User: The target is 4-hydroxythreonine-4-phosphate dehydrogenase from Gammaproteobacteria.

Target sequence: MSAEKKPVVAITIGDPAGIGPEITVATMMDKSVYDECKPFLIGSVPIISRAMKIMGCDFAIHKIAHPQEARFSWGTLDVLETGDYDCDSIEWGKVQKLAGQMSLDYVMKSIELGKAGLIDVVSTAPIHKEAIKLAGCKLPGHTEIYQVEPNLITV

Starting minibinder: MSNIQIQVNILKRLVRFAKAFYEGVDPEMVRDLERIERELDKVTDKNAKSISFGKDGPEDYHLTVFR

In silico complex, binder last:
């Protein structure tokens, strides 16, 4: 079976102040994930780096601007960023506007990539409903966000 | 393997690691995540086009299945 038959999966890291980054890193440390699909992360390198330290992950980070740049190789985290955020200001465990904005931006990027036909599957780590509301999301939660894009994009 | 089954497998891993974070710390959260695991076991190509894993507040995980 060739690598081109495995689906390309975007995994969004969720709210950077929650446990999403850590559980996403732990998932990527499981080699069997790369046997099943071609996974890459949508997130922020400083947040992912912090999560890697917590989880004891010594992988390399490979920043990408496009899924076609990804290596899809266990031992390297391919990371697509959505913007330049003040990640140092993120206070772990707190509902906050910036974390909501970051998590919403990751989700919206996954939808964009799905509409462009560049990914086959999205899986999301959790976001906080209140944080995205603080960031100005007019929909009540990410469930409703994904409902408007149900085909390719929904997890 | 179908796209929905790939999605389920990734989500099961995320949920398993989330449970590990709360084990012995927050039994209500562990119970919510166990409920989510049982719902993921019910998802098939015939009953779902996609699924969404999220948190409605600080205390409530949920799984939404889109048909």
């Amino acid at each position: 079976m060739s690598a081109e038959k495995k689906p390309v999966v975007a995994i969004t890291i969720g709210d950077p102040a929650g446990i999403g980054p850590e559980i996403t890193v732990a998932t990527m440390m499981d080699k069997s994930v790369y046997d099943e699909c071609k996974p890459f992360l949508i997130g922020s390198v400083p947040i992912i780096s912090r999560a890697m330290k917590i989880m004891g992950c010594d992988f390399a980070i490979h920043k990408i601007a496009h899924p076609q740049e990804a290596r899809f190789s266990w031992g390297t985290l391919d990371v697509l960023e959505t913007g330049d955020y003040d990640c140092d200001s993120i206070e772990w465990g707190k509902v906050q506007k910036l974390a909501g904005q970051m998590s919403l931006d990751y989700v919206m990027k996954s939808i964009e990539l799905g509409k462009a036909g560049l990914i086959d599957v999205v899986s999301t780590a959790p976001i906080h409903k209140e944080a995205i509301k603080l960031a100005g999301c007019k929909l009540p939660g990410h469930t409703e966000i994904y409902q408007v894009e149900p085909n390719l994009i929904t997890v | 393997m179908s796209n929905i089954q790939i999605q389920v497998n990734i989500l099961k891993r995320l949920v398993r690691f989330a449970k590990a974070f709360y084990e012995g710390v927050d039994p209500e959260m562990v119970r919510d995540l166990e409920r989510i695991e049982r719902e993921l076991d019910k998802v098939t190509d015939k009953n779902a086009k996609s699924i969404s894993f999220g948190k409605d507040g600080p205390e409530d995980y949920h799984l939404t299945v889109f048909r």

Every structure and binding effect here comes from computational prediction, not measurement.

The binder's helical F17 rests on target I23, A26 and T27, while G54 grazes target P126 and H142. Is F17L/G54Q a predicted improvement?

Reply: No, predicted binding is neither better nor worse, so the start remains the reference. L17 keeps all three contacts, suggesting that this patch needs no ring. Q54 hydrogen-bonds to the target's H142 backbone without evident benefit.

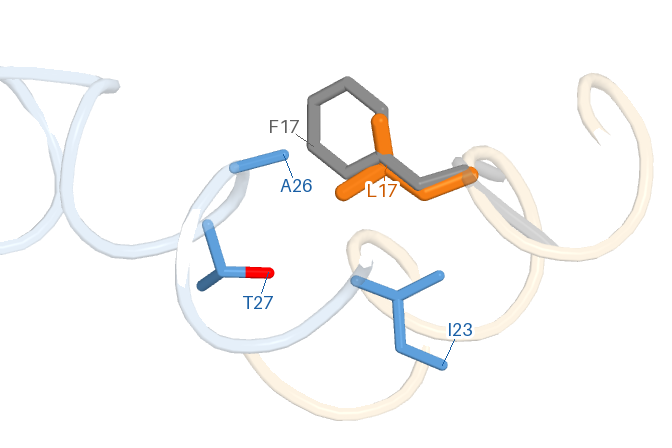
F17L beside target I23, A26 and T27, with the old side chain gray, the new one orange and target residues blue. The close-ups each come from a single predicted structure, whose polar contacts are dashed; the description keeps to bonds found in a majority of the models.

User: Binder N3 touches target V121. Should I expect N3L/F17Y to boost binding?

Reply: No, expect no change. L3 also reaches target P7, D120, T154 and V155, and Y17 keeps phenylalanine's partners. More contact alone is apparently not enough.

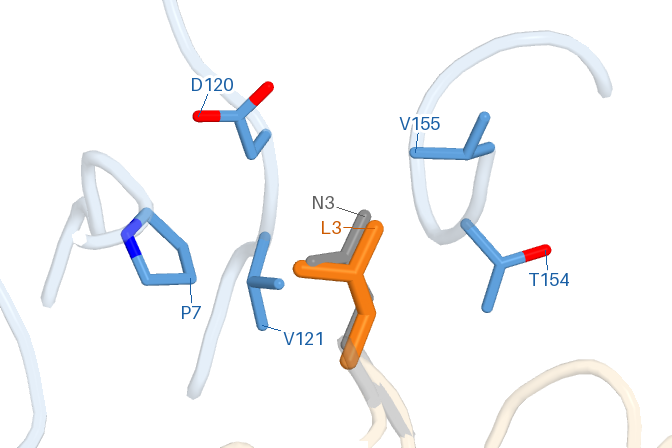
N3L with target P7, D120, V121, T154 and V155.

User: Binder I10 contacts target I11, V33 and S123; L14 meets I23 and T24; F21 meets I19, E22 and M55; and D56 brushes K129. Should I expect I10V/L14H/F21I/D56S to leave binding intact or change it?

Reply: Leave it intact, as modelled. V10 loses target V33 and I21 makes little contact, but H14 hydrogen-bonds to target T27 and S56 meets K129. Gains may offset losses.

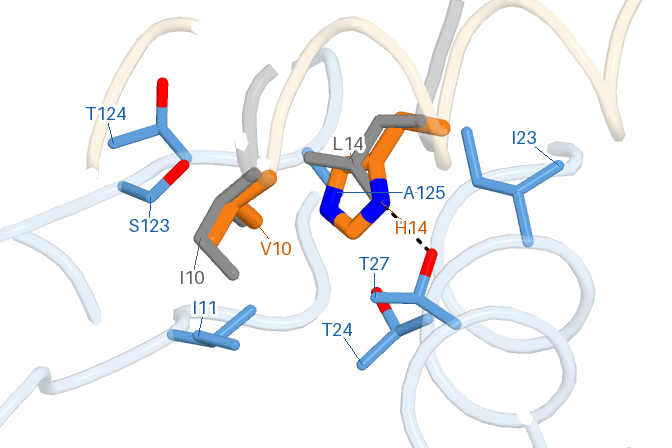
L14H and I10V near target I11, I23, T24 and T27.

User: Binder S50 skims target V155, and S52 hydrogen-bonds to H142. How does S50H/S52R compare with the reference in predicted affinity?

Reply: It is predicted to match closely. H50 touches target T154 and R52 finds no stable partner, so the serine's bond seems dispensable here.

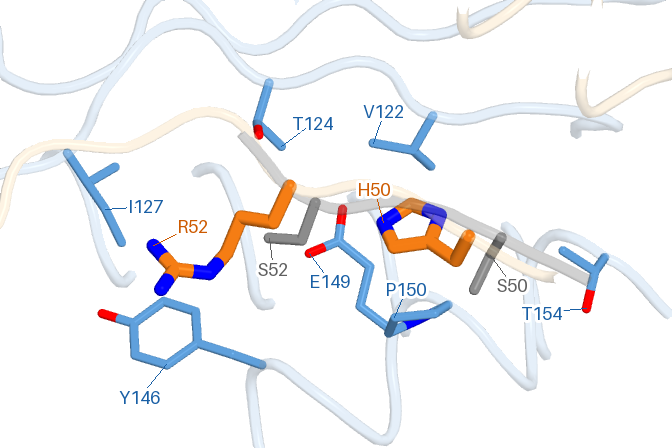
S52R and S50H near target T124, Y146 and T154.

User: Binder I6 contacts target P7 and C37, R13 forms salt bridges with D30 and E36, and F53 meets P126 and H142. Is I6G/R13I/F17Y/F53H a predicted improvement?

Reply: No, a large predicted regression, with no reliable placement of the binder. F17Y was tolerated earlier. Lost salt bridges and a helix-loosening glycine are plausible causes, but neither is isolated.

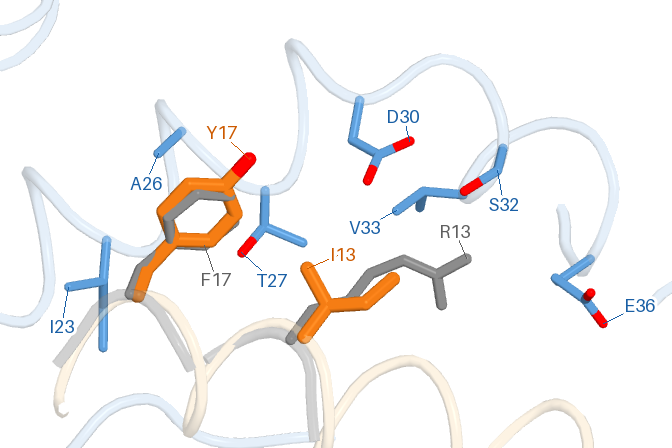
R13I and F17Y with target I23, T27, D30 and E36.

User: Binder Q7 hydrogen-bonds to the backbone of target V122 and V155. Should I expect Q7M/L14E/S50V/D56Q to boost binding?

Reply: No, expect a decline. The binder shifts, M7 lacks those bonds, and E14 retains only target I23. A negative charge probably suits this largely nonpolar patch less than leucine or histidine does.

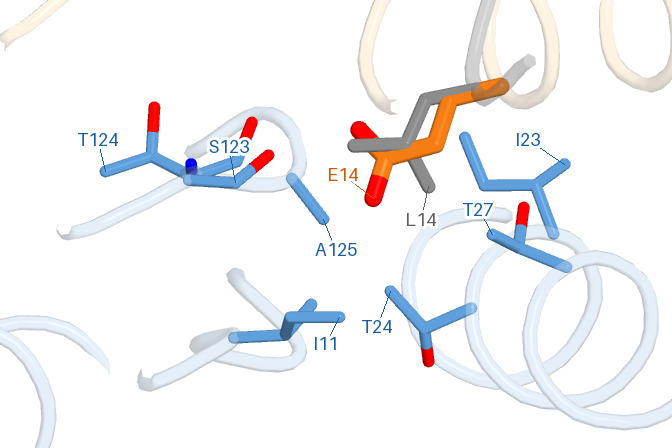
L14E near target I23, T24 and T27.

User: Binder N9 is just within reach of target E36, next to I10's contact with I11, V33 and S123. Should I expect N9H/I10F to preserve binding or change it?

Reply: Expect a change, much for the worse. H9 bonds to target E36, but F10 trades S123 for T27 and the binder moves. The ring may be too bulky for this site.

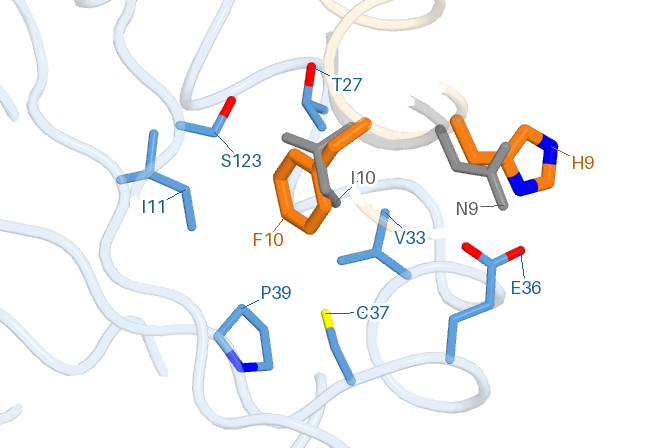
I10F and N9H near target I11, T27, V33 and E36.

User: Binder K55 lies loosely along target P126 to K129. How does I10T/S52Y/F53S/K55F compare in predicted affinity?

Reply: It is predicted to fall short. The binder shifts, S53 loses steady contact, and F66 leaves target T143 and Q147. T10 has the same partners as the tolerated valine, so its polarity could be a cost, though the other mutations may matter too.

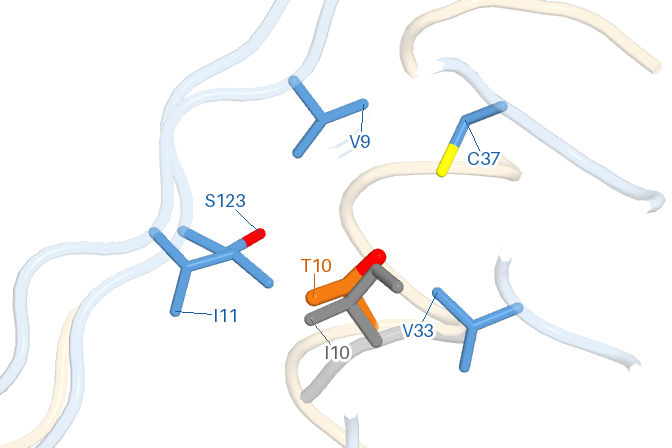
I10T with target I11, V33 and S123.

User: Binder R16 hardly reaches target D30, while F53 rests on P126 and bonds through its backbone to H142. Is R16H/F53W a predicted improvement?

Reply: No, predicted binding is about equal. The pose changes and neither new residue holds a contact, which suggests that F53 is no essential anchor.

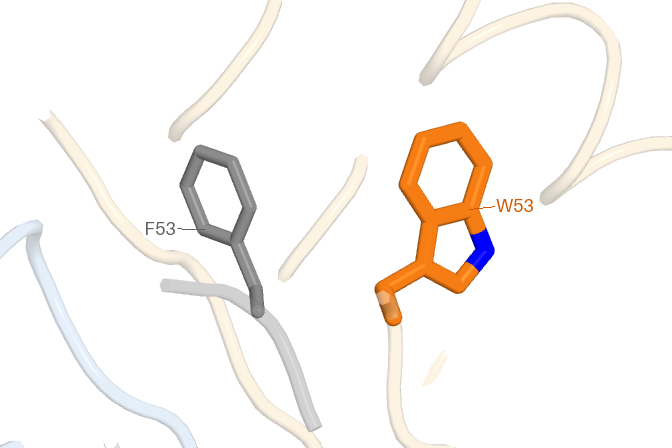
F53W, with the old binder laid onto the new pose and no target residue close enough to draw.

User: Binder I6 sits against target P7 and C37. Should I expect I6M/S50Y/F53Y/K55L to boost binding?

Reply: No, expect no change. M6 adds target V9, E36 and V121, but the binder shifts and Y53 and L55 make no lasting contact. Position 6 seems to accept a longer nonpolar side chain.

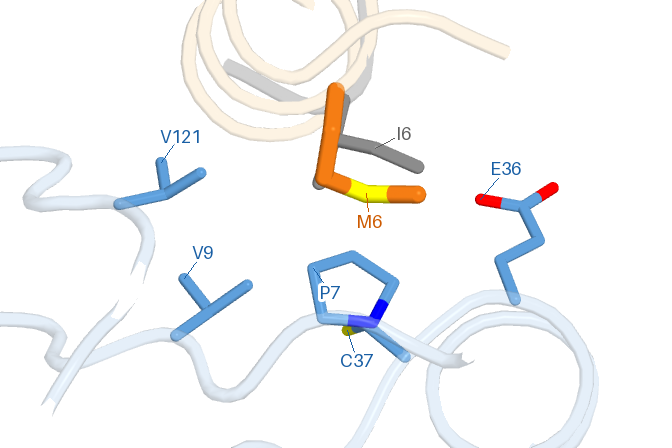
I6M with target P7, V9, E36, C37 and V121.

User: Binder F21 covers target I19, E22 and M55, G57 grazes H128, D60 has no steady partner, and T64 hydrogen-bonds to T143. Should I expect F21Y/G57S/D60E/T64E to preserve binding or change it?

Reply: Expect a change, much for the better, making this the new reference. The binder repositions. E60 pairs its backbone with target I127 and hydrogen-bonds to H142, E64 pairs with V122, and the S57 backbone bonds to K129. Y21 keeps only target I19.

The binder's second strand now runs along the target's, joined by backbone hydrogen bonds as in a β-sheet. That probably explains the gain, and glutamate's longer reach at position 60 may help, but no single mutation can be credited.

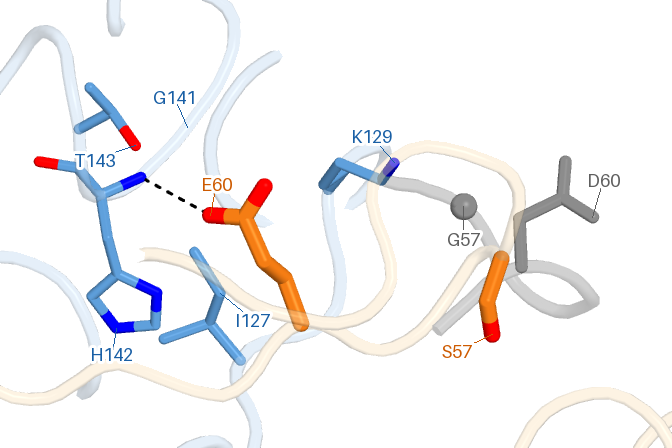
D60E and G57S near target I127, K129 and H142, with the old binder laid onto the new pose.

User: Binder F17 still contacts target I23, A26 and T27, while E59 brushes P126 and H128. How does F17H/E59Y compare in predicted affinity?

Reply: It is predicted to match the reference closely. H17 loses target T27, while Y59 settles against P126 and H128. Position 17 again looks permissive.

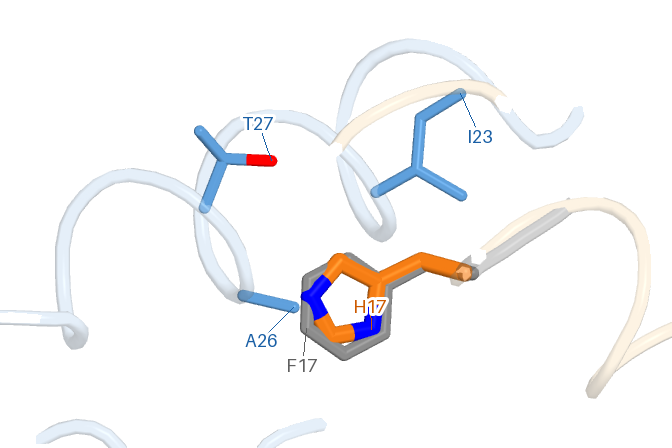
F17H with target I23, A26 and T27.

User: Binder E60 bonds to target I127 and H142, and F66 nestles among I111, G114, I119, V122 and Y146. Is E60K/F66I a predicted improvement?

Reply: No, a predicted regression. The binder shifts, K60 disengages, and I66 moves to target T143 and Q147. Lysine may be repelled by target K129, and isoleucine may fill the ring's pocket poorly.

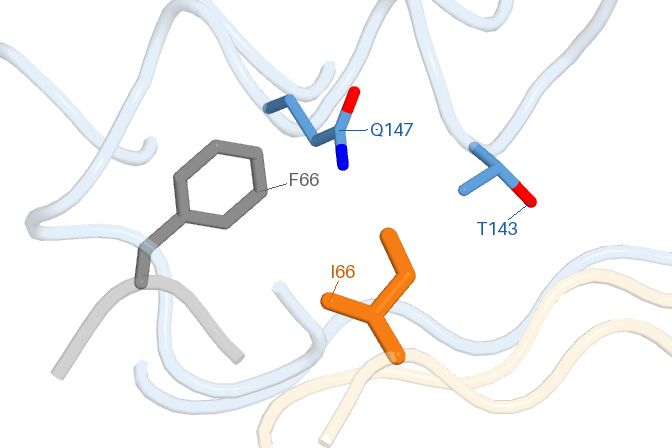
F66I near target T143 and Q147, with the old binder laid onto the new pose.

User: Binder R13 forms salt bridges with target D30 and E36, D56 grazes K129, H62 pairs with T124, and R67 forms a salt bridge with D120. Should I expect R13K/D56E/H62I/R67H to boost binding?

Reply: No, expect a decline. I62 preserves the backbone pairing, but K13 loses target E36, H67 loses D120, and E56 has no partner. The missing salt bridges are a likely cause.

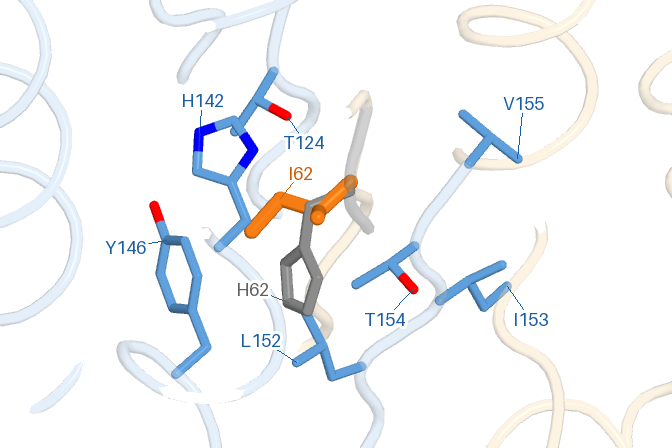
H62I with target T124, H142, Y146 and T154.

User: The backbones of binder K55 and S57 bond to target K129, near E60. Should I expect K55E/S57E/E60Q/R67Q to preserve binding or change it?

Reply: Expect a change, much for the worse. E55 keeps its bond, but E57 does not. Q60 loses the bond to target H142's side chain, and Q67 leaves D120. The charges at positions 60 and 67 may matter, though neither is tested alone.

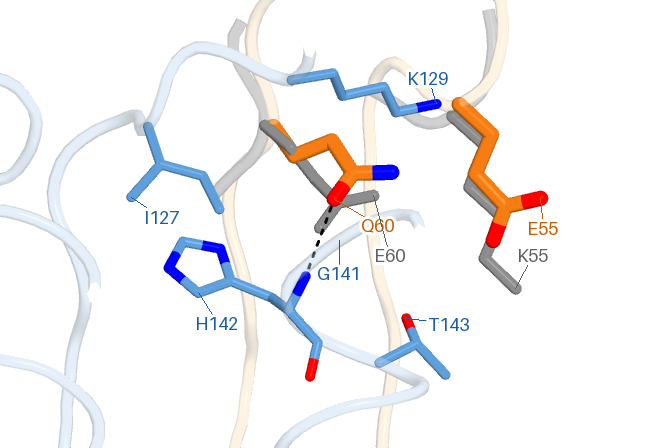
E60Q and K55E near target I127, K129 and H142.

User: Binder Q7 bonds to target V122, P58 pairs with K129, H62 pairs with T124, and V65 touches V121. How does Q7S/P58L/H62L/V65L compare in predicted affinity?

Reply: It is predicted to fall far short, and its placement is too uncertain to read contacts from. Losing proline's rigidity might unsettle the loop, but that is speculation.

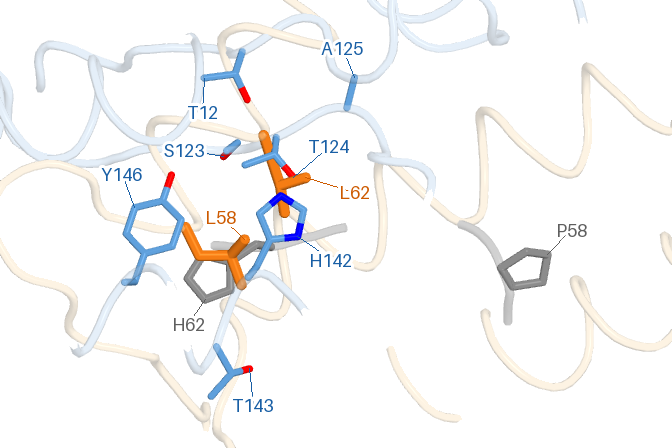
H62L and P58L near target T124, H142 and Y146, with the variant laid onto the earlier pose.

User: Binder Q7 lies against target V121 and bonds to V122's backbone, while R16 has no stable contact. Is Q7A/R16K a predicted improvement?

Reply: Yes, a predicted improvement, and it becomes the reference. A7's backbone bonds to target S123, while K16 stays unengaged. Small, helix-favoring alanine may let the helix seat better, although the contacts do not clearly explain the gain or rule out a role for R16K.

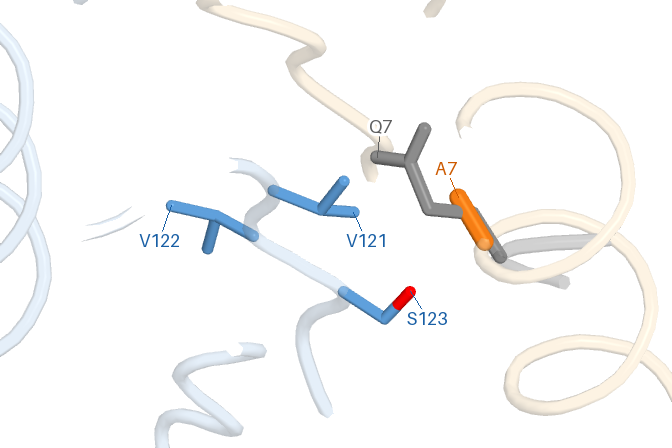
Q7A with target V121, V122 and S123.

User: Binder A18 touches target I23, and Y22 rests on I19. Should I expect A18G/Y22H to boost binding?

Reply: No, expect a steep decline. Both contacts fade and the binder shifts, losing A7's bond to target S123. Glycine may loosen the helix, while histidine offers less nonpolar surface.

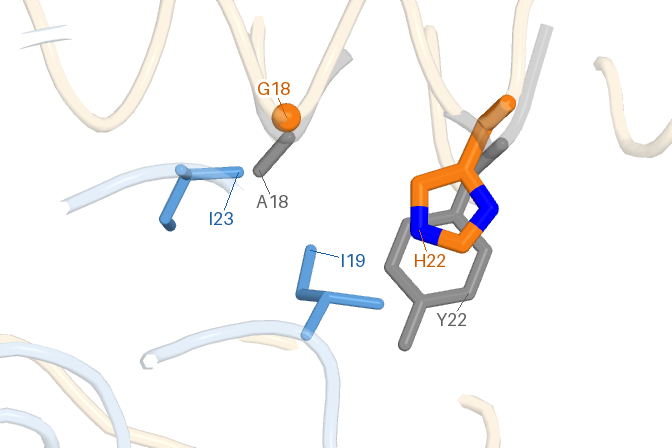
A18G and Y22H with target I19 and I23.

User: Which design is best overall, and what does this target want?

Reply: The best carries Q7A/R16K/F21Y/G57S/D60E/T64E. It is predicted to bind far better than the start, with a confidently modelled interface.

Final sequence: MSNIQIAVNILKRLVKFAKAYYEGVDPEMVRDLERIERELDKVTDKNAKSISFGKDSPEEYHLEVFR

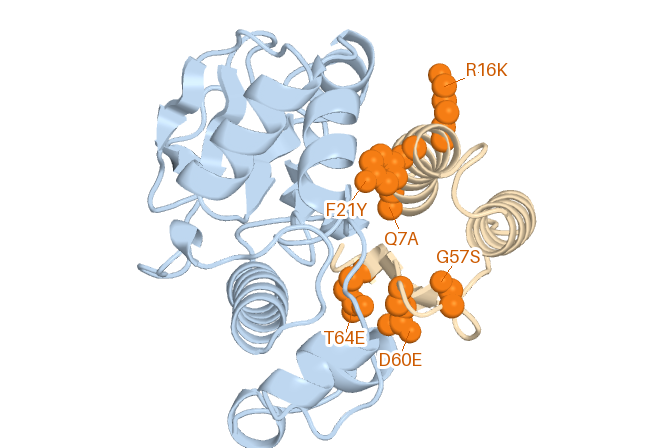
The final complex, with the target pale blue, the binder pale orange and side chains that differ from the start as orange spheres.

The predictions favor a helix with a mostly nonpolar face: aliphatic residues at binder positions 6, 10 and 14, alanine at 7 and 18, and Y22 against target I19. Position 17 accepts leucine or several rings, while R13 suits target D30 and E36.

They also favor a loop and strand whose backbone pairs with target K129, I127, T124, V122 and D120, through binder P58, E60, H62, E64, F66 and R67. Here the preferred side chains are glutamate at 60 for target H142, an aromatic ring at 66 for the pocket around I119, and arginine at 67 for D120.

The changes to avoid, all inferred from combined mutations, are glycine in the helix, a bulky or polar residue at 10, an acid at 14, and replacing R13, E60 or R67.